# Designing a minibinder against a bacterial four helix bundle protein

The target is a four helix bundle protein from bacteria.

Target sequence: MPPYDITERTFEFAVQIVDLCVRRGERPGAPRRISDQLLKAGTSIGANVEEGQAGQSRADFISKNAIALKEARETAYWLRLLKRTLLVGSSEVETLLAEAEELKRILGAIVCRAKENA

Starting binder: MMSKKSLYKFLKRLAKRKGISPEEFEKLFKEVLKKYPKSGGSKNSPPTWSDAFIEFIKLLLKRLR

The two are predicted to dock like this:
Amino acid sequence: MPPYDITERTFEFAVQIVDLCVRRGERPGAPRRISDQLLKAGTSIGANVEEGQAGQSRADFISKNAIALKEARETAYWLRLLKRTLLVGSSEVETLLAEAEELKRILGAIVCRAKENA
Amino acid sequence: MMSKKSLYKFLKRLAKRKGISPEEFEKLFKEVLKKYPKSGGSKNSPPTWSDAFIEFIKLLLKRLR
């Protein structure tokens, strides 16, 4: 069951992204490049959410969560690419993709509501 | 741009979750800081803490493999 708190949820997602990248290993070329991009984008979501929570202003909160949203979109893109490659067919990738899509929706709502209340 | 404090907190928590000892975490984090010195010396091209974050994640992955 995913955590209720977006900070905890995005941290758990980051852990899962690391786990995926460890298990996959790396082959030179496109597989490695995709894995590196996925690692970067997927772990950055939670890092930016945490930074937004530590901020002291609404503007900083909006900025950091907007960056997290951008990273969630990029993560979903790389996961979709992994899903479509002949070298990858994994329920783990499908599960993480579904979570990335949900994180996009949640972070979008957070940013939208924060901008409305500003 | 992430603060050093927030970056340290997130990476420490991530490293702990992956079974990295506090001693090994500090070693890895110091390795990253050598490449990405504090931006207070910003005369030429200090790296962002985002760059340091990504470098640490890559080192962590290498350590876990």

All structures and binding effects described here are computed predictions, not laboratory measurements.

## Helix 1 and the binder's ends

The first variant combines K18G and R65E in the binder. K18, in helix 1, forms a salt bridge with target D19, while the terminal R65 pairs with target E26 and hydrogen-bonds to the backbone of target C21. The predicted effect is negative, and the binder cannot be placed reliably. Losing both salt bridges, and putting an acid where E26 could repel it, may explain why.

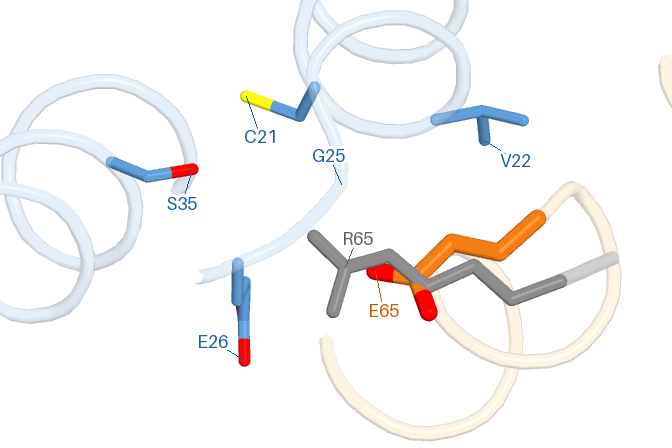
R65E overlaid on the template's pose near target C21 and E26, with the old side chain gray, the new one orange and the target's residues blue. Only one of the repeated predictions is pictured each time, with dashes for its possible hydrogen bonds; only those that persist from model to model count as bonds in the text.

Next come S3Y and F10L. S3, in the opening loop, hydrogen-bonds through its backbone to target E51, and F10, in helix 1, lies against target F11, G46, A47 and E50. The calculation disfavors the pair. The binder shifts, Y3 finds no lasting partner, and L10 reaches only target F11. Glycine and alanine leave room on a helix surface, which leucine probably fills less well than a ring.

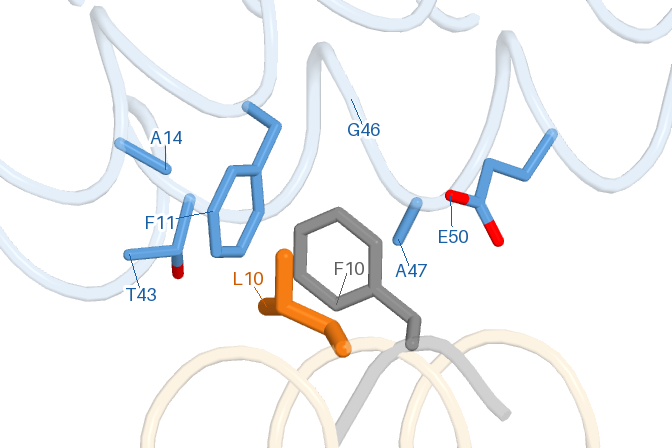
F10L beside target F11, G46, A47 and E50.

K18F replaces the lysine that pairs with target D19, while F29M alters a helix 2 residue with no lasting target contact. This variant is predicted to be advantageous and becomes the template. F18 rests against target V15, V18 and D19, M29 stays out of the interface, and binder S6 loses its hydrogen bond to target E51. Covering the valines plausibly outweighs an exposed salt bridge, though M29 could contribute indirectly.

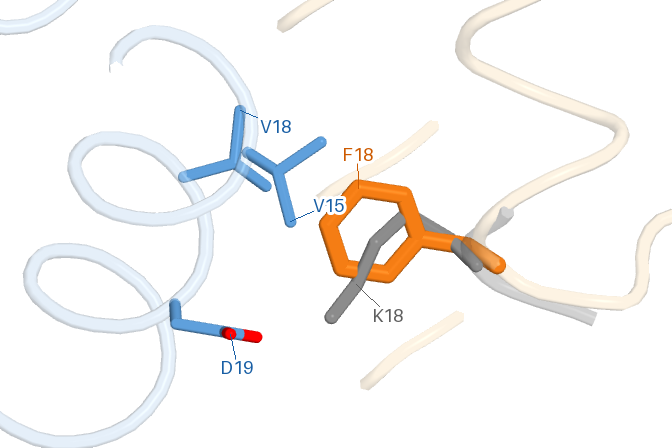
K18F beside target V15, V18 and D19.

## Helix 3 and the middle of helix 1

F53H and I54N change neighbors in helix 3, where F53 covers target T43, S44 and A47 and I54 leans on target K40. The calculation favors them, and both join the template. H53 hydrogen-bonds to target T43 and S44, N54 keeps the K40 contact, and binder I57 now reaches target T43. Polar side chains may suit these hydroxyls and the lysine, but neither change can claim the gain alone.

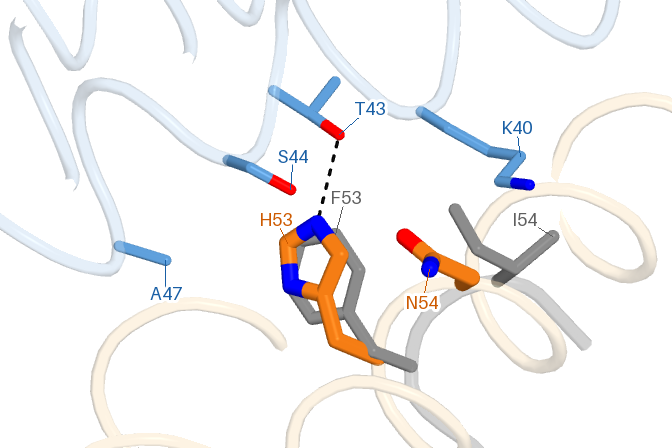
F53H and I54N beside target K40, T43, S44 and A47.

In helix 1, R13P and L14R replace an arginine that pairs with target E8 and touches F11, and a leucine nestled against target F11, A14 and V15. The predicted effect is strongly negative, with no dependable binding pose. Proline tends to break helices, and arginine brings charge to a greasy patch, so either could be responsible.

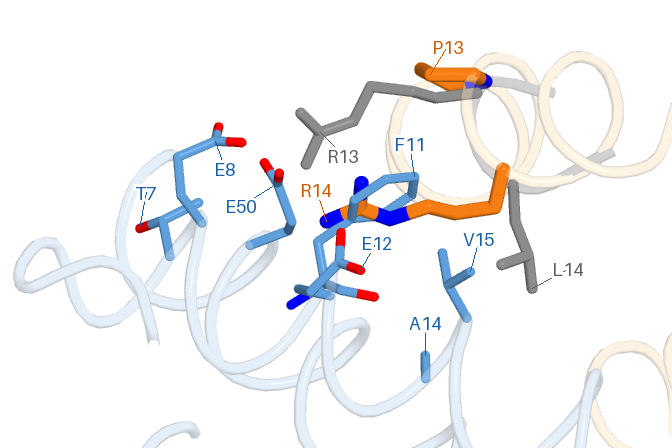
R13P and L14R overlaid on the template's pose near target E8, F11, A14 and V15.

L14M alters the same leucine, this time with I57W, at a helix 3 residue touching target L39 and T43. The combination is predicted to be severely damaging. M14 keeps leucine's partners and W57 adds target V18, but binder S6, K9 and L61 lose contacts with target E51, E50 and C21, respectively. The bulky tryptophan may disturb the fit elsewhere, though methionine could share the blame.

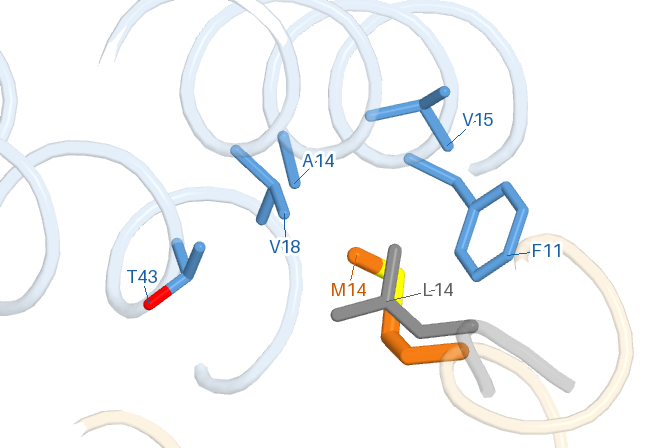
L14M beside target F11, A14 and V15.

K9R and H53D act on the helix 1 lysine that pairs with target E50 and the histidine bonded to target T43 and S44. The calculation strongly disfavors this variant. Neither new residue holds a steady target contact. Arginine evidently need not inherit a lysine's salt bridge, and aspartate may be too short or too well hydrated to replace a ring.

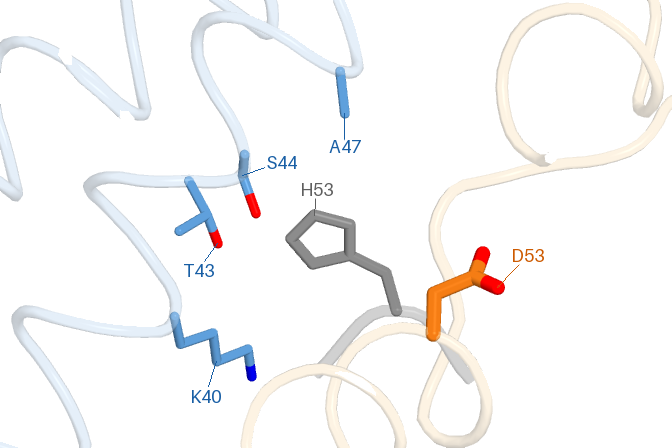
H53D near target T43 and S44.

Another helix 3 variant makes I57Y, at the contact with target L39 and T43, and K58S, at a residue that only grazes target D36 and L39. Its predicted effect is negative. Y57 hydrogen-bonds to target T43, but binder H53 loses hold of that threonine, K9 loses its salt bridge, and S58 makes no lasting contact. The tyrosine seems to compete with the histidine for a partner.

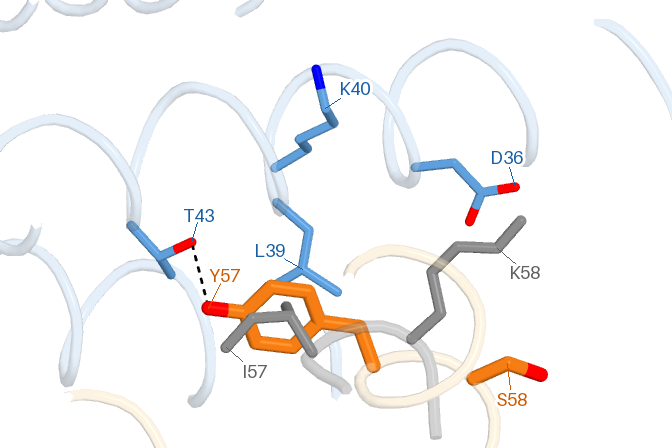
I57Y and K58S near target D36, L39, K40 and T43.

## The target's valines and the patch around its F11

F18S removes the ring covering target V15, V18 and D19, and L64M changes the helix 3 leucine resting on target V22. Together they are predicted to be damaging. M64 still meets V22, whereas S18 only brushes target V18. Uncovering the valines is the likelier cost.

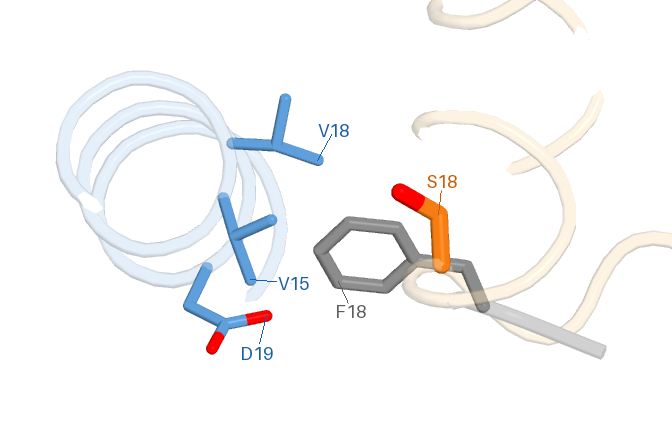
F18S near target V15, V18 and D19.

F18Y adds a hydroxyl to that same ring, and N54H changes the residue beside target K40. The calculation disfavors this variant. Y18 hydrogen-bonds to target D19 and the backbone of V15, and H54 keeps the K40 contact, but binder L14 and R17 lose touch with target A14 and F11, respectively. The new bonds may not repay the loss of nonpolar packing.

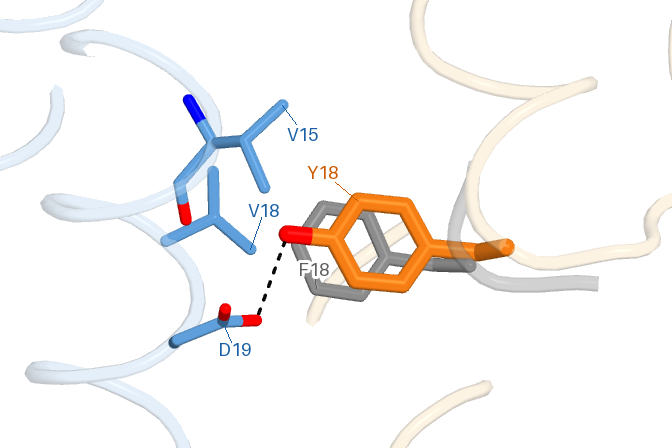
F18Y beside target V15, V18 and D19.

F10T shrinks the residue lying across target F11, T43, G46 and A47, while N54Q lengthens the one touching target K40. A large negative effect is predicted. Q54 retains its partner, but T10 reaches only target A47. As with leucine here, the missing ring is the natural suspect.

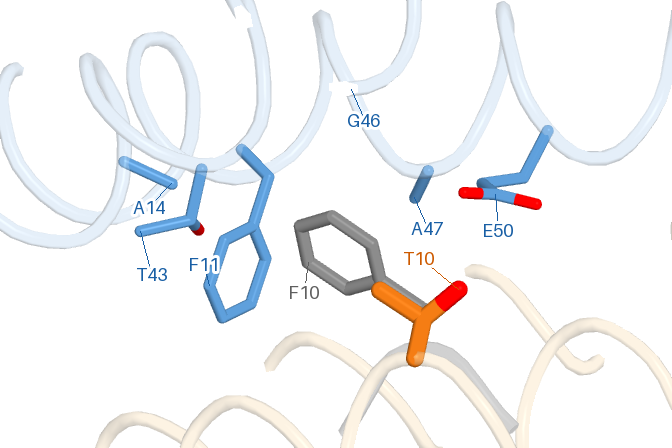
F10T near target F11, T43, G46 and A47.

L14R now appears with R17Q. L14 sits against target F11, A14 and V15, and R17, a helix turn away, touches target F11 and V15 while pairing with E12. The variant is predicted to be highly damaging, and its pose is uncertain. This time no proline is involved, which strengthens the suspicion that charge is unwelcome at 14, although R17's salt bridge is also removed.

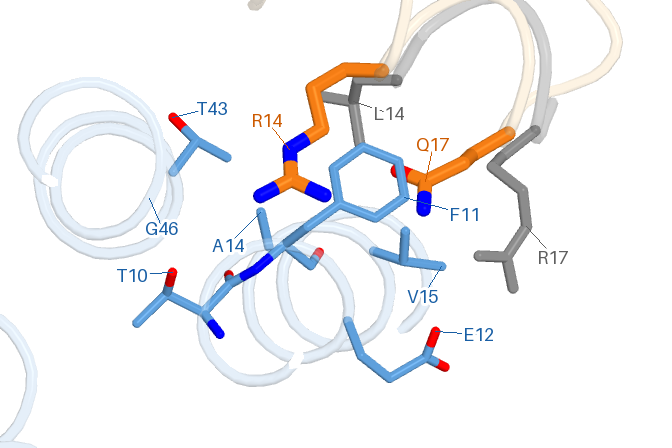
L14R and R17Q overlaid on the template's pose near target F11, E12, A14 and V15.

## The binder's C-terminus

L61V trims a helix 3 residue touching target C21, V22 and L39. It comes with R65Q, at the arginine that contacts target G25 and hydrogen-bonds to the C21 backbone. The predicted effect is positive, so both enter the template. V61 keeps target V22 and L39, while Q65 rests on V22 and hydrogen-bonds to the backbones of C21 and V22. Glutamine's amide may suit the end of this target helix, with the smaller valine perhaps letting it settle there.

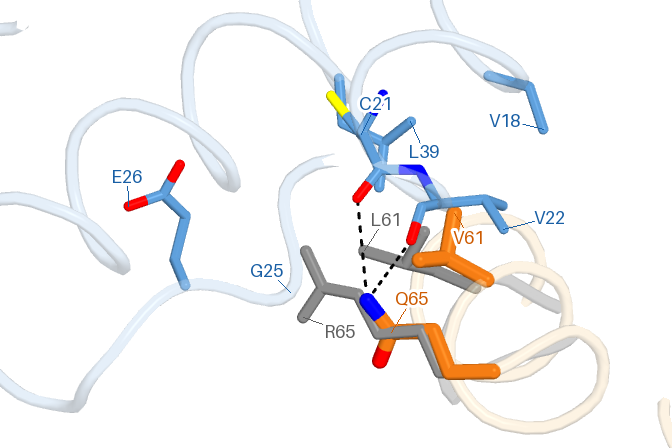
L61V and R65Q beside target C21, V22, G25 and L39.

## The contact face of helix 1

F10E replaces the ring over target F11, G46 and A47, and R17Y replaces the arginine paired with target E12. The calculation disfavors the result. E10 touches only target A47 and sits close to the like-charged E50, while Y17 keeps target F11 and V15 without the salt bridge. Lost packing and poorer charge matching probably both count.

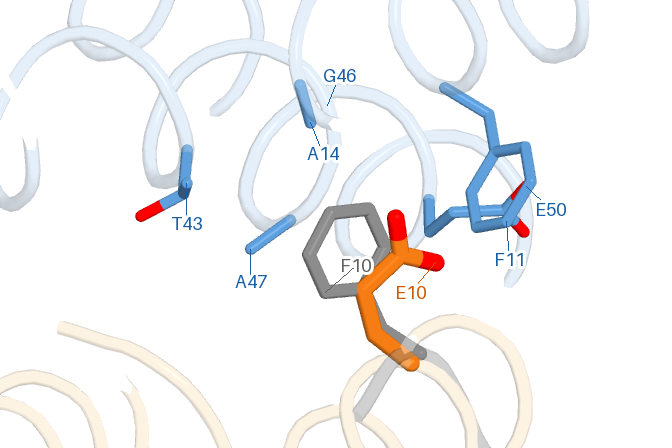
F10E near target F11, A47 and E50.

L14F enlarges the residue against target F11, A14 and V15, while R17T shortens the one spanning target F11, E12 and V15. This variant is predicted to be damaging. F14 additionally reaches target V18, but T17 retains only V15, and binder F18 loses target D19. Any benefit from the larger ring apparently fails to make up for arginine's reach and charge.

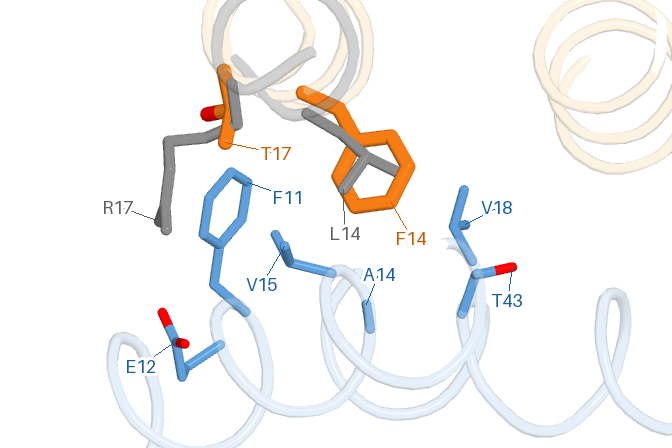
L14F and R17T near target F11, E12, A14, V15 and V18.

M1F changes a loop residue that skims target E51, and F10Y modifies the ring on target F11, G46 and A47. The pair is predicted to be tolerated, with no clear gain, so the template stays. F1 remains peripheral. Y10 keeps the ring's partners, adds target E50 and hydrogen-bonds to the backbone of target T43. An aromatic ring seems to be what matters here.

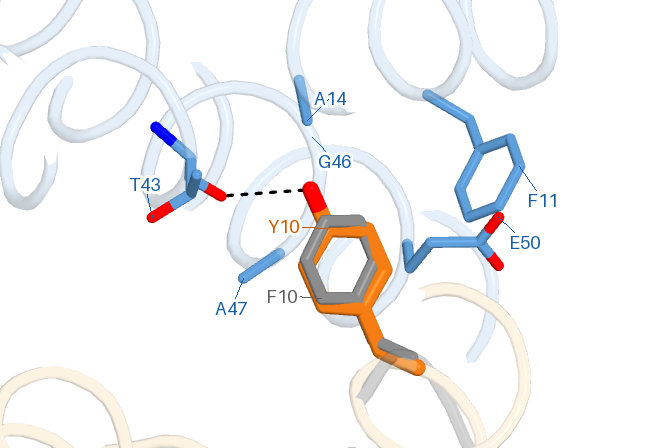
F10Y beside target F11, T43, G46, A47 and E50.

## The opening loop and helix 3

M2E alters a loop residue in faint contact with target E51, and K58P replaces a lysine now close to the like-charged target K40. The predicted effect is negative. Neither new residue engages the target, and binder S3 and R17 lose contacts with target E51 and F11, respectively. Proline may distort helix 3, or glutamate may be repelled by E51.

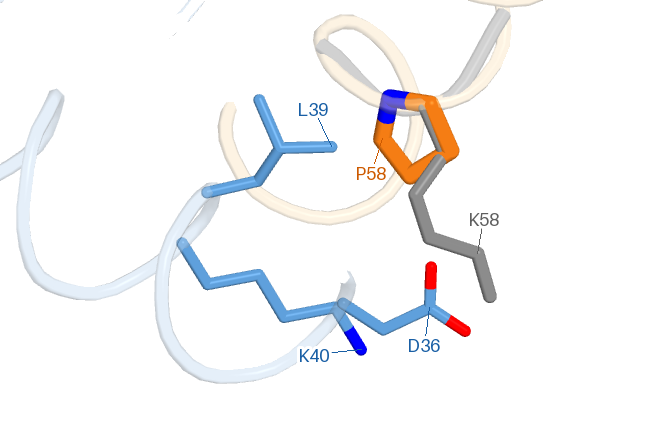
K58P near target D36, L39 and K40.

K58A changes that same lysine near target K40, while H53F restores the starting residue where histidine hydrogen-bonds to target T43. The calculation is essentially indifferent, and the template is kept. F53 again covers target T43, S44 and A47, and A58 grazes target L39. Either ring appears workable at 53, so histidine's hydrogen bonding may not explain the earlier gain, although K58A could be masking a loss.

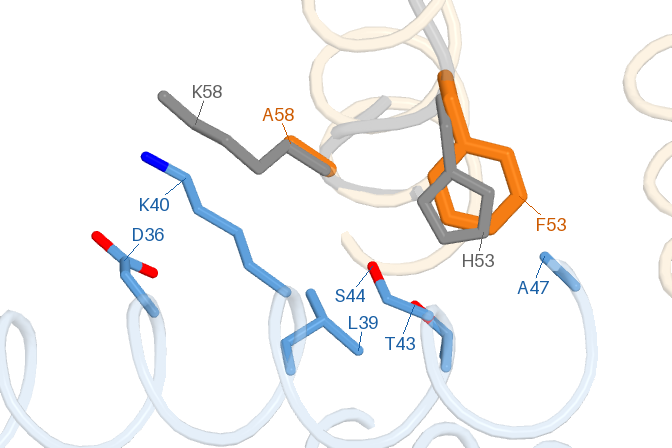
H53F and K58A near target L39, K40, T43, S44 and A47.

M1F, at the residue skimming target E51, is also tried with L64D, at the leucine on target V22. The calculation disfavors this combination. F1 stays at the margin and D64 still touches V22. Since M1F was part of a tolerated variant, the charge placed against a valine is the more probable cause.

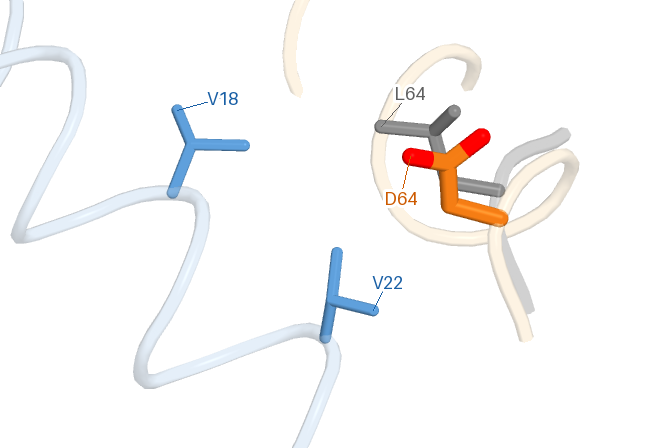
L64D near target V18 and V22.

## What this target wants

The best design carries K18F, F29M, F53H, I54N, L61V and R65Q. Its interface is confidently modelled, and it is predicted to bind far better than the starting design.

Final binder: MMSKKSLYKFLKRLAKRFGISPEEFEKLMKEVLKKYPKSGGSKNSPPTWSDAHNEFIKLLVKRLQ

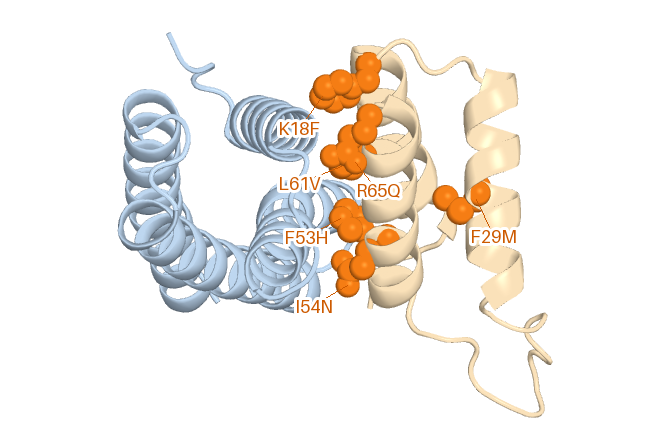
The final complex, with the target pale blue, the binder pale orange and side chains that differ from the start shown as orange spheres.

Because changes came in pairs, preferences at single positions are inferences. In binder helix 1, the predictions favor phenylalanine or tyrosine at 10 over target F11, G46 and A47, leucine at 14 against target F11, A14 and V15, and phenylalanine at 18 on target V15 and V18. Binder K9, R13 and R17 border this nonpolar strip, pairing with target E50, E8 and E12, respectively.

In helix 3, the predictions favor histidine or phenylalanine at 53 by target T43, asparagine at 54 by target K40, and compact hydrophobic residues at 57, 61 and 64 along target L39 and V22. Glutamine at 65 bonds to the target backbone at C21 and V22.

They argue against losing the rings at 10 and 18, charge at 14, large aromatics at 57, acids at 10, 53, 64 or 65, losing the arginine at 17, and proline within either contact helix. A new hydrogen bond or extra contact is no guarantee of a predicted gain, especially when existing contacts give way to it.